The target was the resolvase/invertase-type recombinase catalytic domain-containing protein from Amycolatopsis, possibly just one domain of it.

Target sequence: MTEMTWLYNPAERGQSAEAWAIYRELFTKGITAAYIDLNDIGWNGDRQLSLRNFAALWRTYAAAGARHLVVFGGAADGEVAREYAALVPDAVLTVRRV

Starting antibody Fv, numbered sequentially along each chain: VH: QVQLVQSGAEVKKPGASVKVSCKASGYTINQIFISWVRQAPGQGLEWMGVIVANVGTEYAQKLQGRVTMTTDTSTSTAYMELRSLRSDDTAVYYCARLQTIEDVVWGQGTTVTVSS VL: DIQMTQSPSSLSASVGDRVTITCRASEDVDDVLSWYQQKPGKAPKLLIYAADKLQTGVPSRFSGSGSGTDFTLTISSLQPEDFATYYCQQLESGFTFGQGTKLEIK

In silico complex, binder last:
């Protein structure tokens, strides 16, 4: 089971205070987290390429020991989140507007 | 397994800046906590700040405004820059990789000497 | 920033002694506290994490206790290799250290 937290903010780019708080909490619980910002992989452009890059990034992070995935979707809401979550084996998705 | 290799010793004059690098070798997740800690001669450990690449930073209040921490994820390297150096910034500077509270790796330390 | 105060600042003890070092946080840090050992010229070595959990490879004579603001490191029977400086570190907000406790051979 992989916990996946999706953070979206229709107006926001870059760093999120919620992502920082999640990282600190997981760190203290001994859970290795990974972070993907969808804006960095062009979710709003070539969607097929973005999905492939997302899957590849997650496989790399999972191999390195990540057991939680934090995604900053920017303007990408829960509808988009489900599309990306399908690429994460056994994902349990939580979506948060931030 | 994972090792942190820091850049070499530096001698600086007051008012200058120093930028110390910390390169991770081996497999690692680039977006983990990298903490910077310094130790003046004969003194205790002083936390300077922490960064998670592209997620966030937190700086010690004493150093806010003089310190900048950055990363280059393509090279697995973290940087700490300290500006407006003073003689009491003379210290050994360490980076530490904190994947979790129990999974910690320290760099070898970088001596920075600030003298007139 | 959360201030960490260690007591005592220095301590003299003999091999075989039981030693207790305390650490007090200026704010509640829950159990998010680590204990480090440092010898001259070396990077710090993690002993205890999450207040009371022993790091892999650390001898069982080391133990930690406490939560909130008051924490204790105990060495049940000192060995020659235990003479070093000890630091607490909170990781709740920032990653600030106590000022250190130097443990010397009597």
């Amino acid at each position: 089971m992989t916990e996946m937290t999706w953070l979206y903010n229709p107006a926001e780019r870059g760093q999120s205070a919620e992502a920082w708080a999640i990282y600190r909490e997981l760190f203290t619980k001994g859970i290795t987290a990974a972070y993907i910002d969808l804006n960095d992989i062009g979710w709003n452009g070539d969607r097929q390429l973005s999905l492939r890059n997302f899957a590849a990034l997650w496989r790399t992070y999972a191999a390195a020991g990540a057991r939680h995935l934090v995604v900053f979707g920017g303007a990408a809401d829960g509808e988009v989140a489900r599309e990306y979550a399908a690429l994460v084996p056994d994902a349990v998705l939580t979506v948060r507007r931030v | 397994q994972v090792q942190l290799v820091q850049s070499g010793a530096e001698v600086k004059k007051p008012g200058a800046s120093v930028k110390v690098s910390c390169k991770a070798s081996g497999y690692t997740i680039n977006q983990i906590f990298i903490s910077w800690v310094r130790q003046a001669p004969g003194q205790g450990l002083e936390w300077m700040g922490v960064i998670v690449a592209n997620v966030g930073t937190e700086y010690a209040q004493k150093l806010q405004g003089r310190v900048t921490m950055t990363t280059d994820t393509s090279t697995s390297t973290a940087y700490m820059e300290l500006r407006s150096l003073r003689s009491d910034d003379t210290a050994v500077y360490y980076c530490a990789r904190l994947q979790t509270i129990e999974d910690v790796v320290w760099g070898q330390g970088t001596t920075v000497t600030v003298s007139s | 920033d959360i201030q960490m105060t260690q007591s005592p600042s220095s301590l003299s003890a003999s091999v075989g002694d039981r030693v207790t070092i305390t650490c007090r946080a200026s704010e509640d840090v829950d159990d998010v506290l680590s204990w480090y050992q440092q010898k001259p010229g070396k990077a710090p070595k993690l002993l205890i994490y999450a207040a009371d959990k022993l790091q892999t490879g650390v001898p069982s004579r080391f133990s930690g206790s406490g939560s909130g603001t008051d924490f204790t490191l105990t060495i049940s029977s000192l060995q020659p290799e235990d003479f070093a400086t000890y630091y607490c570190q909170q990781l709740e907000s920032g990653f600030t250290f106590g000022q250190g406790t130097k443990l010397e051979i009597k």

All structures and outcomes here were computed predictions, and none came from a laboratory measurement.

The first step combined VH N54→Q with VH Q99→E, and computed binding went down sharply. VH N54, in CDR-H2, had only grazed target Q15 and Y35, while VH Q99, in CDR-H3, had rested against target T32 and hydrogen-bonded to it. Glutamate adds a charge and cannot donate a hydrogen bond as glutamine does, which may have mattered, but the variant had no reliable placement to inspect. The starting design remained the baseline.

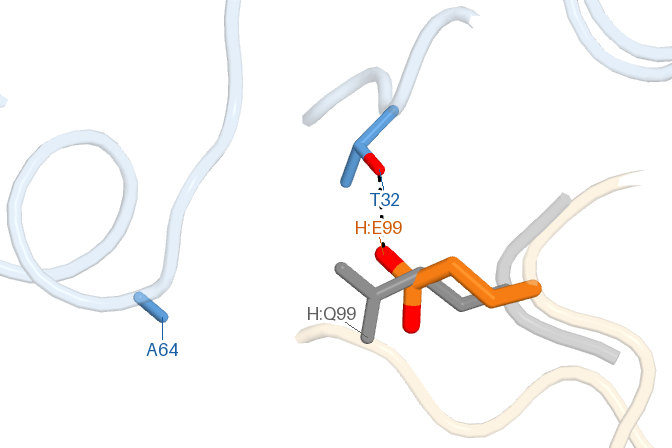
VH Q99→E near target T32 and A64, with the old side chain gray, the new one orange and the target's residues blue. The close-ups each come from a single predicted structure, whose polar contacts are dashed; the discussion ignores those that don't recur across predictions.

VH N54→K came next, with VH T100→P. Computed binding fell steeply, and the pair was dropped. VH N54 had been marginal at the interface, whereas VH T100 had lain against target G30 and I31. Proline restricts the backbone and could have reshaped CDR-H3, though the predicted complex was too uncertain to implicate either replacement.

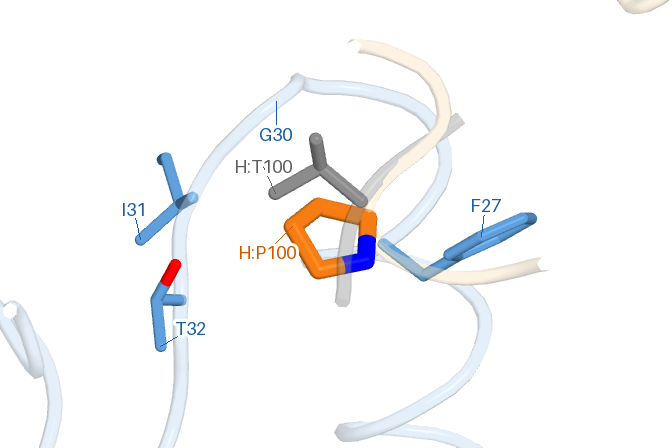
VH T100→P, overlaid on the earlier pose, with target F27, G30, I31 and T32.

With VH I29→L and VH F33→Y, both in CDR-H1, computed binding went far down. VH I29 had touched target Y61, A64 and A66, and VH F33 had nestled among the helical target residues W20, Y23, R24 and F27. Shifting a branch point and adding a hydroxyl are modest changes, yet no dependable binding mode emerged, leaving the cause open. Neither was kept.

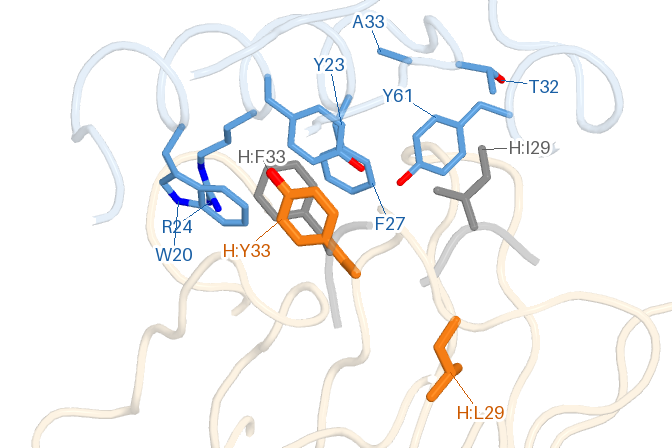
VH F33→Y and VH I29→L with target W20, Y23, R24, F27, T32, A33 and Y61.

Pairing VH V55→S with VL F95→Y also brought a large drop in computed binding, so the baseline stood. VH V55 had sat among target A19, W20, Y23 and Y35, and VL F95, in CDR-L3, had met target F27. Both replacements brought hydroxyls to nonpolar contacts, a plausible cost, although the new arrangement could not be predicted with confidence.

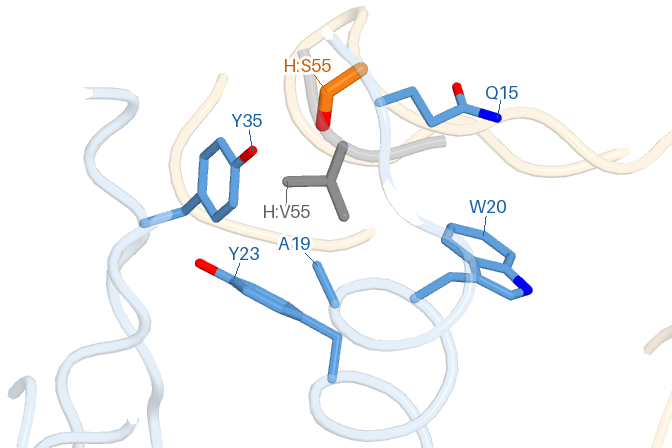
VH V55→S, superposed on the earlier pose, with target Q15, A19, W20, Y23 and Y35.

The next step made VH Q31→N and VH N54→K. Computed binding went up, and this became the baseline. VH Q31 had touched target Y35 and hydrogen-bonded to Y61 and, through its own backbone, to Y23. The shorter asparagine bonded to target Y23 and the backbone of Y35, and lay against A34 on the same strand. VH K54 leaned on target Y35 and formed a salt bridge with D40, while VH N30 gained contact with target Y61. Either replacement could have helped. The lysine's presence here suggested that proline had been the likelier problem in the second step.

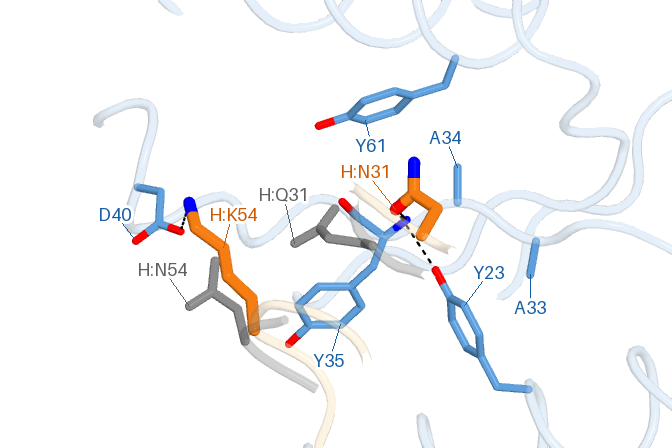
VH Q31→N and VH N54→K with target Y23, A33, A34, Y35, D40 and Y61.

VH F33→H with VH T100→R sent computed binding down and was set aside. The smaller, more polar histidine ring still met target Y23 and F27 but no longer covered W20 or R24. VH R100 kept target G30 and lost I31, and neighboring VH Q99 lost its hydrogen bond to target T32. Thinner contact at both sites probably accounted for the decline.

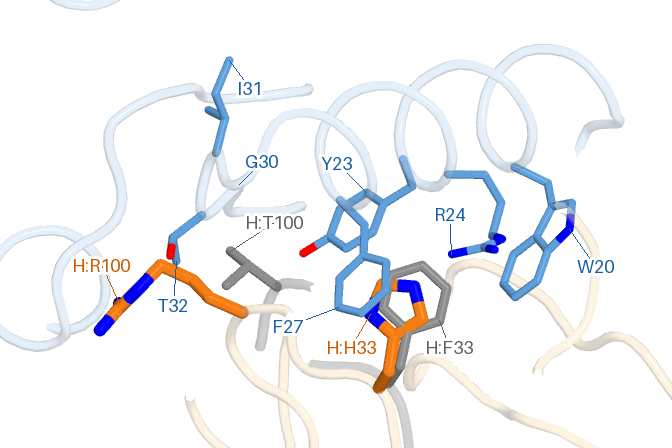
VH F33→H and VH T100→R with target W20, Y23, R24, F27, G30, I31 and T32.

When VH F33→Y was combined with VH L98→Y, computed binding rose, and both entered the baseline. VH Y33 retained the ring contacts with target W20, Y23 and F27 and added hydrogen bonds to the backbone of Y23 and R24. In CDR-H3, VH Y98 met target F27 as leucine had, now offering an aromatic surface. Their contributions could not be separated, but tyrosine was evidently acceptable at VH 33, so the third step's loss may have reflected VH I29→L or the different background.

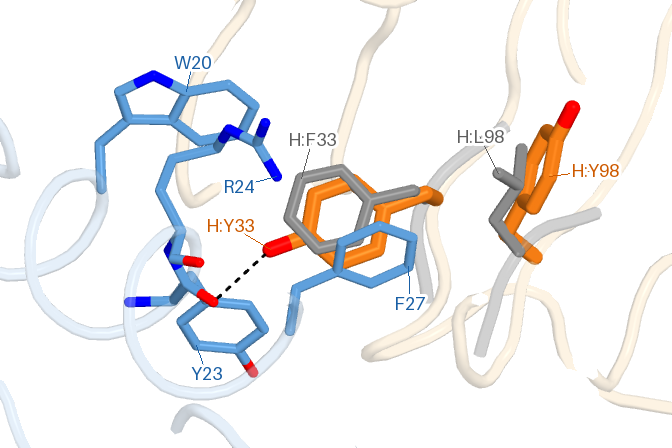
VH F33→Y and VH L98→Y with target W20, Y23, R24 and F27.

VH N31→V and VH Y33→Q together lowered computed binding and were not retained. Valine, unable to make asparagine's side-chain hydrogen bonds, had no consistent contact with the target. VH Q33 touched and bonded to target Y23 but gave up W20 and F27. The Fv shifted: VH V50 left target W20, and VH V55 left Y23 and Y35. New contacts, from VH N30 and VH I32 to target Y35 and from VH K54 to target D37, apparently did not compensate.

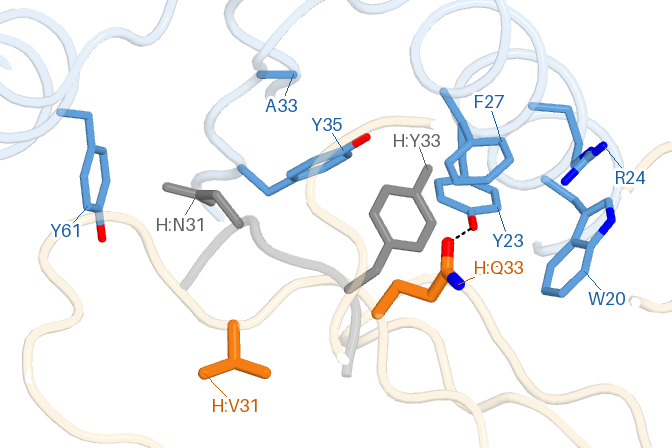
VH Y33→Q and VH N31→V with target W20, Y23, R24, F27, A33, Y35 and Y61.

After VH T57→Q and VH I101→M, computed binding went up, making this the new baseline. Glutamine at VH 57 only brushed target W20, as threonine had, and methionine at VH 101 took over isoleucine's contact with target F27. A flexible, unbranched side chain may have fitted that ring better, but the unchanged partners did not explain the gain.

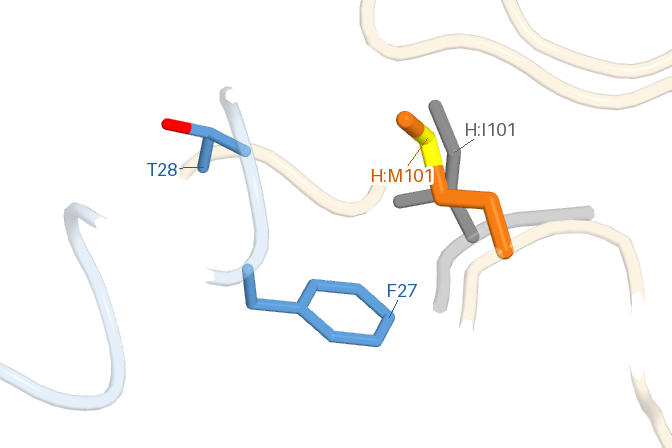
VH I101→M beside target F27 and T28.

The following step, VH E58→Q with VL F95→A, took computed binding far down and was discarded. VH E58, salt-bridged to target R24 in the starting design, lay against W20 in this baseline. Glutamine removed its charge, and alanine removed the VL ring that had met target F27. Either loss could have mattered, since the variant never settled into a trustworthy orientation.

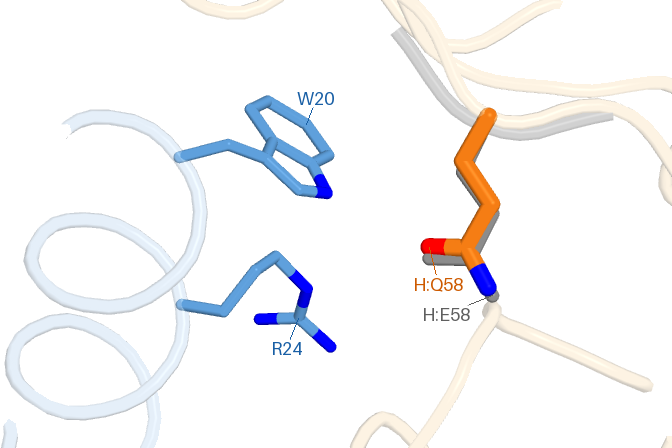
VH E58→Q, laid over the earlier pose, with target W20 and R24.

VH N30→D plus VH V52→I moved computed binding down, leaving the baseline in place. Aspartate preserved the hydrogen bond to target Y61 and also rested against it, while isoleucine met target W20 and Y23 as valine had. VH Y33, however, lost its close contact with those same rings. The extra carbon at VH 52 may have crowded it, although the new charge at VH 30 could also have contributed.

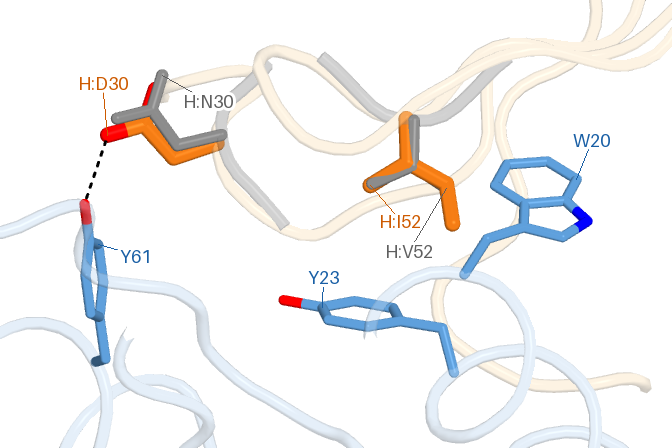
VH V52→I and VH N30→D with target W20, Y23 and Y61.

On making VH Q57→R and VH Y98→D, computed binding dropped heavily, and neither was carried forward. VH 57 stayed at the fringe of target W20. VH D98 still touched target F27, but a small carboxylate is a poor partner for a nonpolar ring that leucine and tyrosine had both suited, making it the likelier cause. VH Q99 also lost the hydrogen bond it had been making to the backbone of target A64, while VL F95 gained contact with target R24.

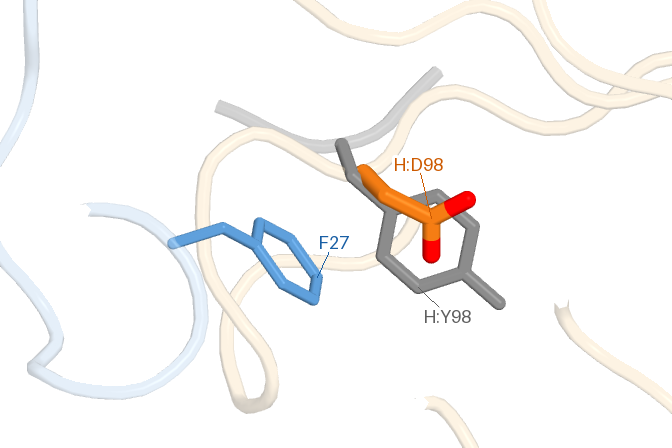
VH Y98→D beside target F27.

VH Y33→F and VH M101→I restored the starting residues at both sites. Down went computed binding, so tyrosine and methionine stayed. Phenylalanine covered target W20, Y23, R24 and F27 but lacked the hydroxyl for bonding to the Y23 backbone. Isoleucine now only skimmed target F27, and VH N30 lost its bond to target Y61. This supported the value of at least one of the two baseline residues, without showing which.

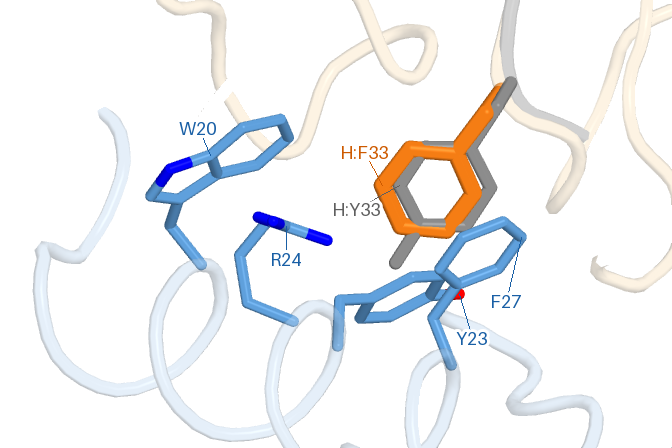
VH Y33→F with target W20, Y23, R24 and F27.

VH Y33→M with VH G56→R produced a steep fall in computed binding and was rejected. Methionine reached target W20, Y23 and F27 but offered neither a ring nor the bond to the Y23 backbone. Arginine pressed against target W20, which glycine had scarcely reached, and may have displaced its neighbors, since VH V50 and VH E58 both lost that ring. VH N31 also lost its bond to target Y23. Added contacts from VH T100 and VH M101 to target G30 and T28, respectively, seemed to make up little.

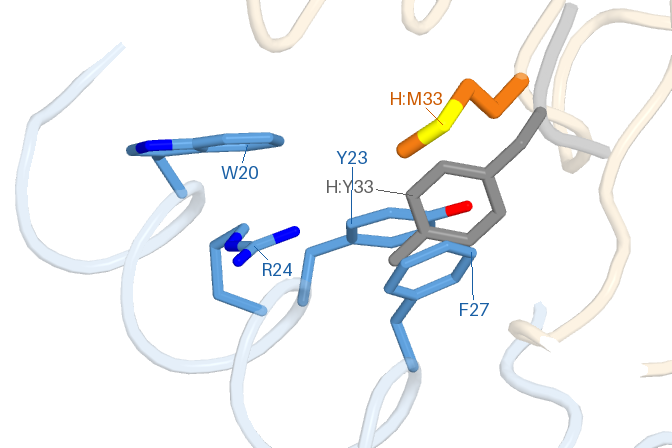
VH Y33→M with target W20, Y23, R24 and F27.

With VH V55→I and VH E58→R in CDR-H2, computed binding went down by a wide margin, and the baseline was unchanged. Isoleucine kept valine's partners, target A19, W20, Y23 and Y35. VH R58 drew back from target W20, and VH Q99 lost its bond to the target A64 backbone. Placing a positive charge near target R24 was a plausible penalty, though extra bulk at VH 55 was not ruled out.

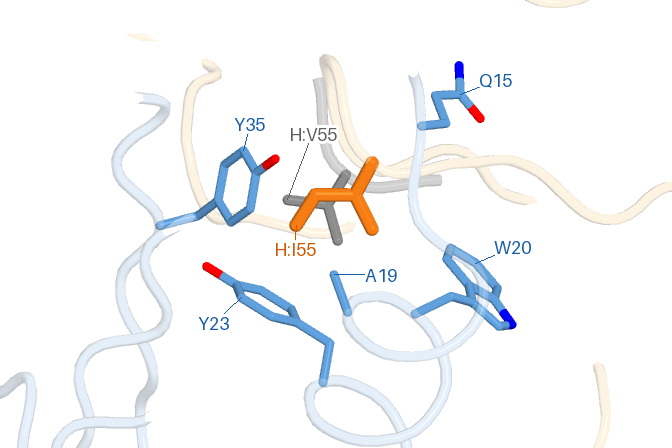
VH V55→I with target Q15, A19, W20, Y23 and Y35.

A step with VH N31→Y and VH K54→R likewise sent computed binding far down and was abandoned. Tyrosine lay against target A33, A34 and Y61 and bonded to Y23 through its own backbone, but lost asparagine's bond to the Y35 backbone. Arginine kept the salt bridge with target D40, without lysine's contact with Y35 or its backbone bond to Q15. VH V55 lost target A19, while VH Y33 gained target R24 and VH Q99 gained target T32. The larger side chains appeared to fit less well around target Y35.

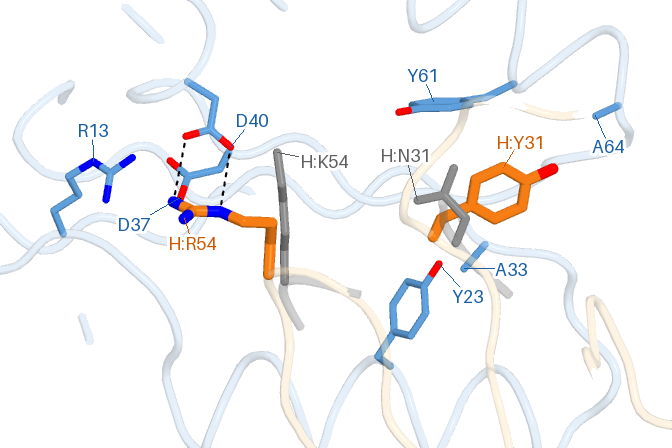
VH N31→Y and VH K54→R with target R13, Y23, A33, D37, D40, Y61 and A64.

VL V32→P and VL L91→F left computed binding about level, and the baseline was retained. Proline, in CDR-L1, touched target T28 as valine had. Phenylalanine, in CDR-L3, preserved leucine's contact with target F27 and its backbone hydrogen bond to R24. Changes elsewhere seemed to cancel: VH E58 regained its salt bridge and VL F95 a contact, both with target R24, and VH M101 reached target T28, while VH N30, VH Q99 and VL E92 lost their hydrogen bonds.

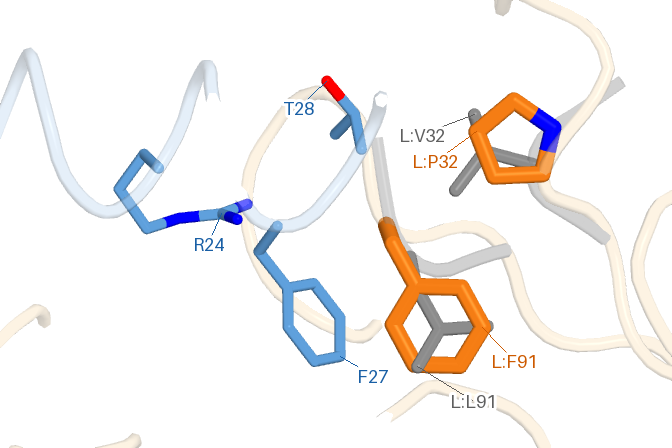
VL L91→F and VL V32→P with target R24, F27 and T28.

The best design overall carried VH Q31→N, F33→Y, N54→K, T57→Q, L98→Y and I101→M, with VL unchanged. Its computed binding was far above that of the start, and its interface was predicted with confidence.

Final sequence: VH: QVQLVQSGAEVKKPGASVKVSCKASGYTINNIYISWVRQAPGQGLEWMGVIVAKVGQEYAQKLQGRVTMTTDTSTSTAYMELRSLRSDDTAVYYCARYQTMEDVVWGQGTTVTVSS VL: DIQMTQSPSSLSASVGDRVTITCRASEDVDDVLSWYQQKPGKAPKLLIYAADKLQTGVPSRFSGSGSGTDFTLTISSLQPEDFATYYCQQLESGFTFGQGTKLEIK

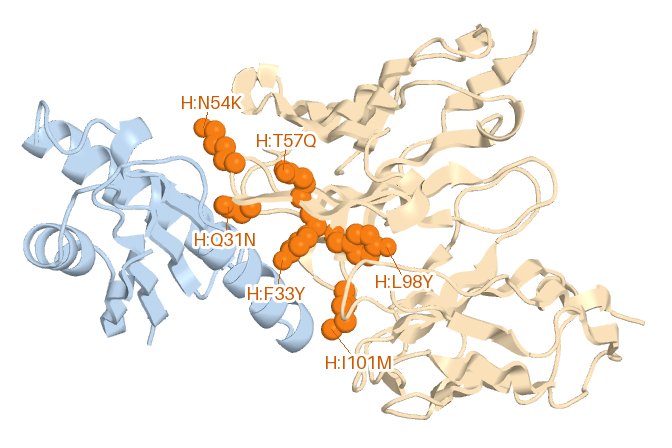
The whole final complex, with the target pale blue, the binder pale orange and side chains that differ from the start as orange spheres.

Because replacements came in pairs, preferences at single positions were inferences. The predictions favored a binder that covered the aromatic helix face of target W20, Y23 and F27. Tyrosine at VH 33 spanned these rings and bonded to the helix backbone. Compact valines at VH 50, 52 and 55 lined target W20, with glutamate at VH 58 beside them. Target F27 was best surrounded by aromatic or hydrophobic side chains, namely VH Y98, VH M101, VL F95 and either leucine or phenylalanine at VL 91.

Around this core, the predictions favored short amides at VH 30 and 31 for hydrogen bonds to target Y61, Y23 and the Y35 backbone, and lysine at VH 54 to lie along target Y35 and pair with D40. VH Q99 and the CDR-L3 backbone supplied further bonds, to target A64 and R24 respectively. The changes to avoid, judged by computed binding, were giving up the six-membered ring at VH 33, putting small or charged residues against target F27, adding bulk around W20 or Y35, and removing or reversing the negative charge near R24.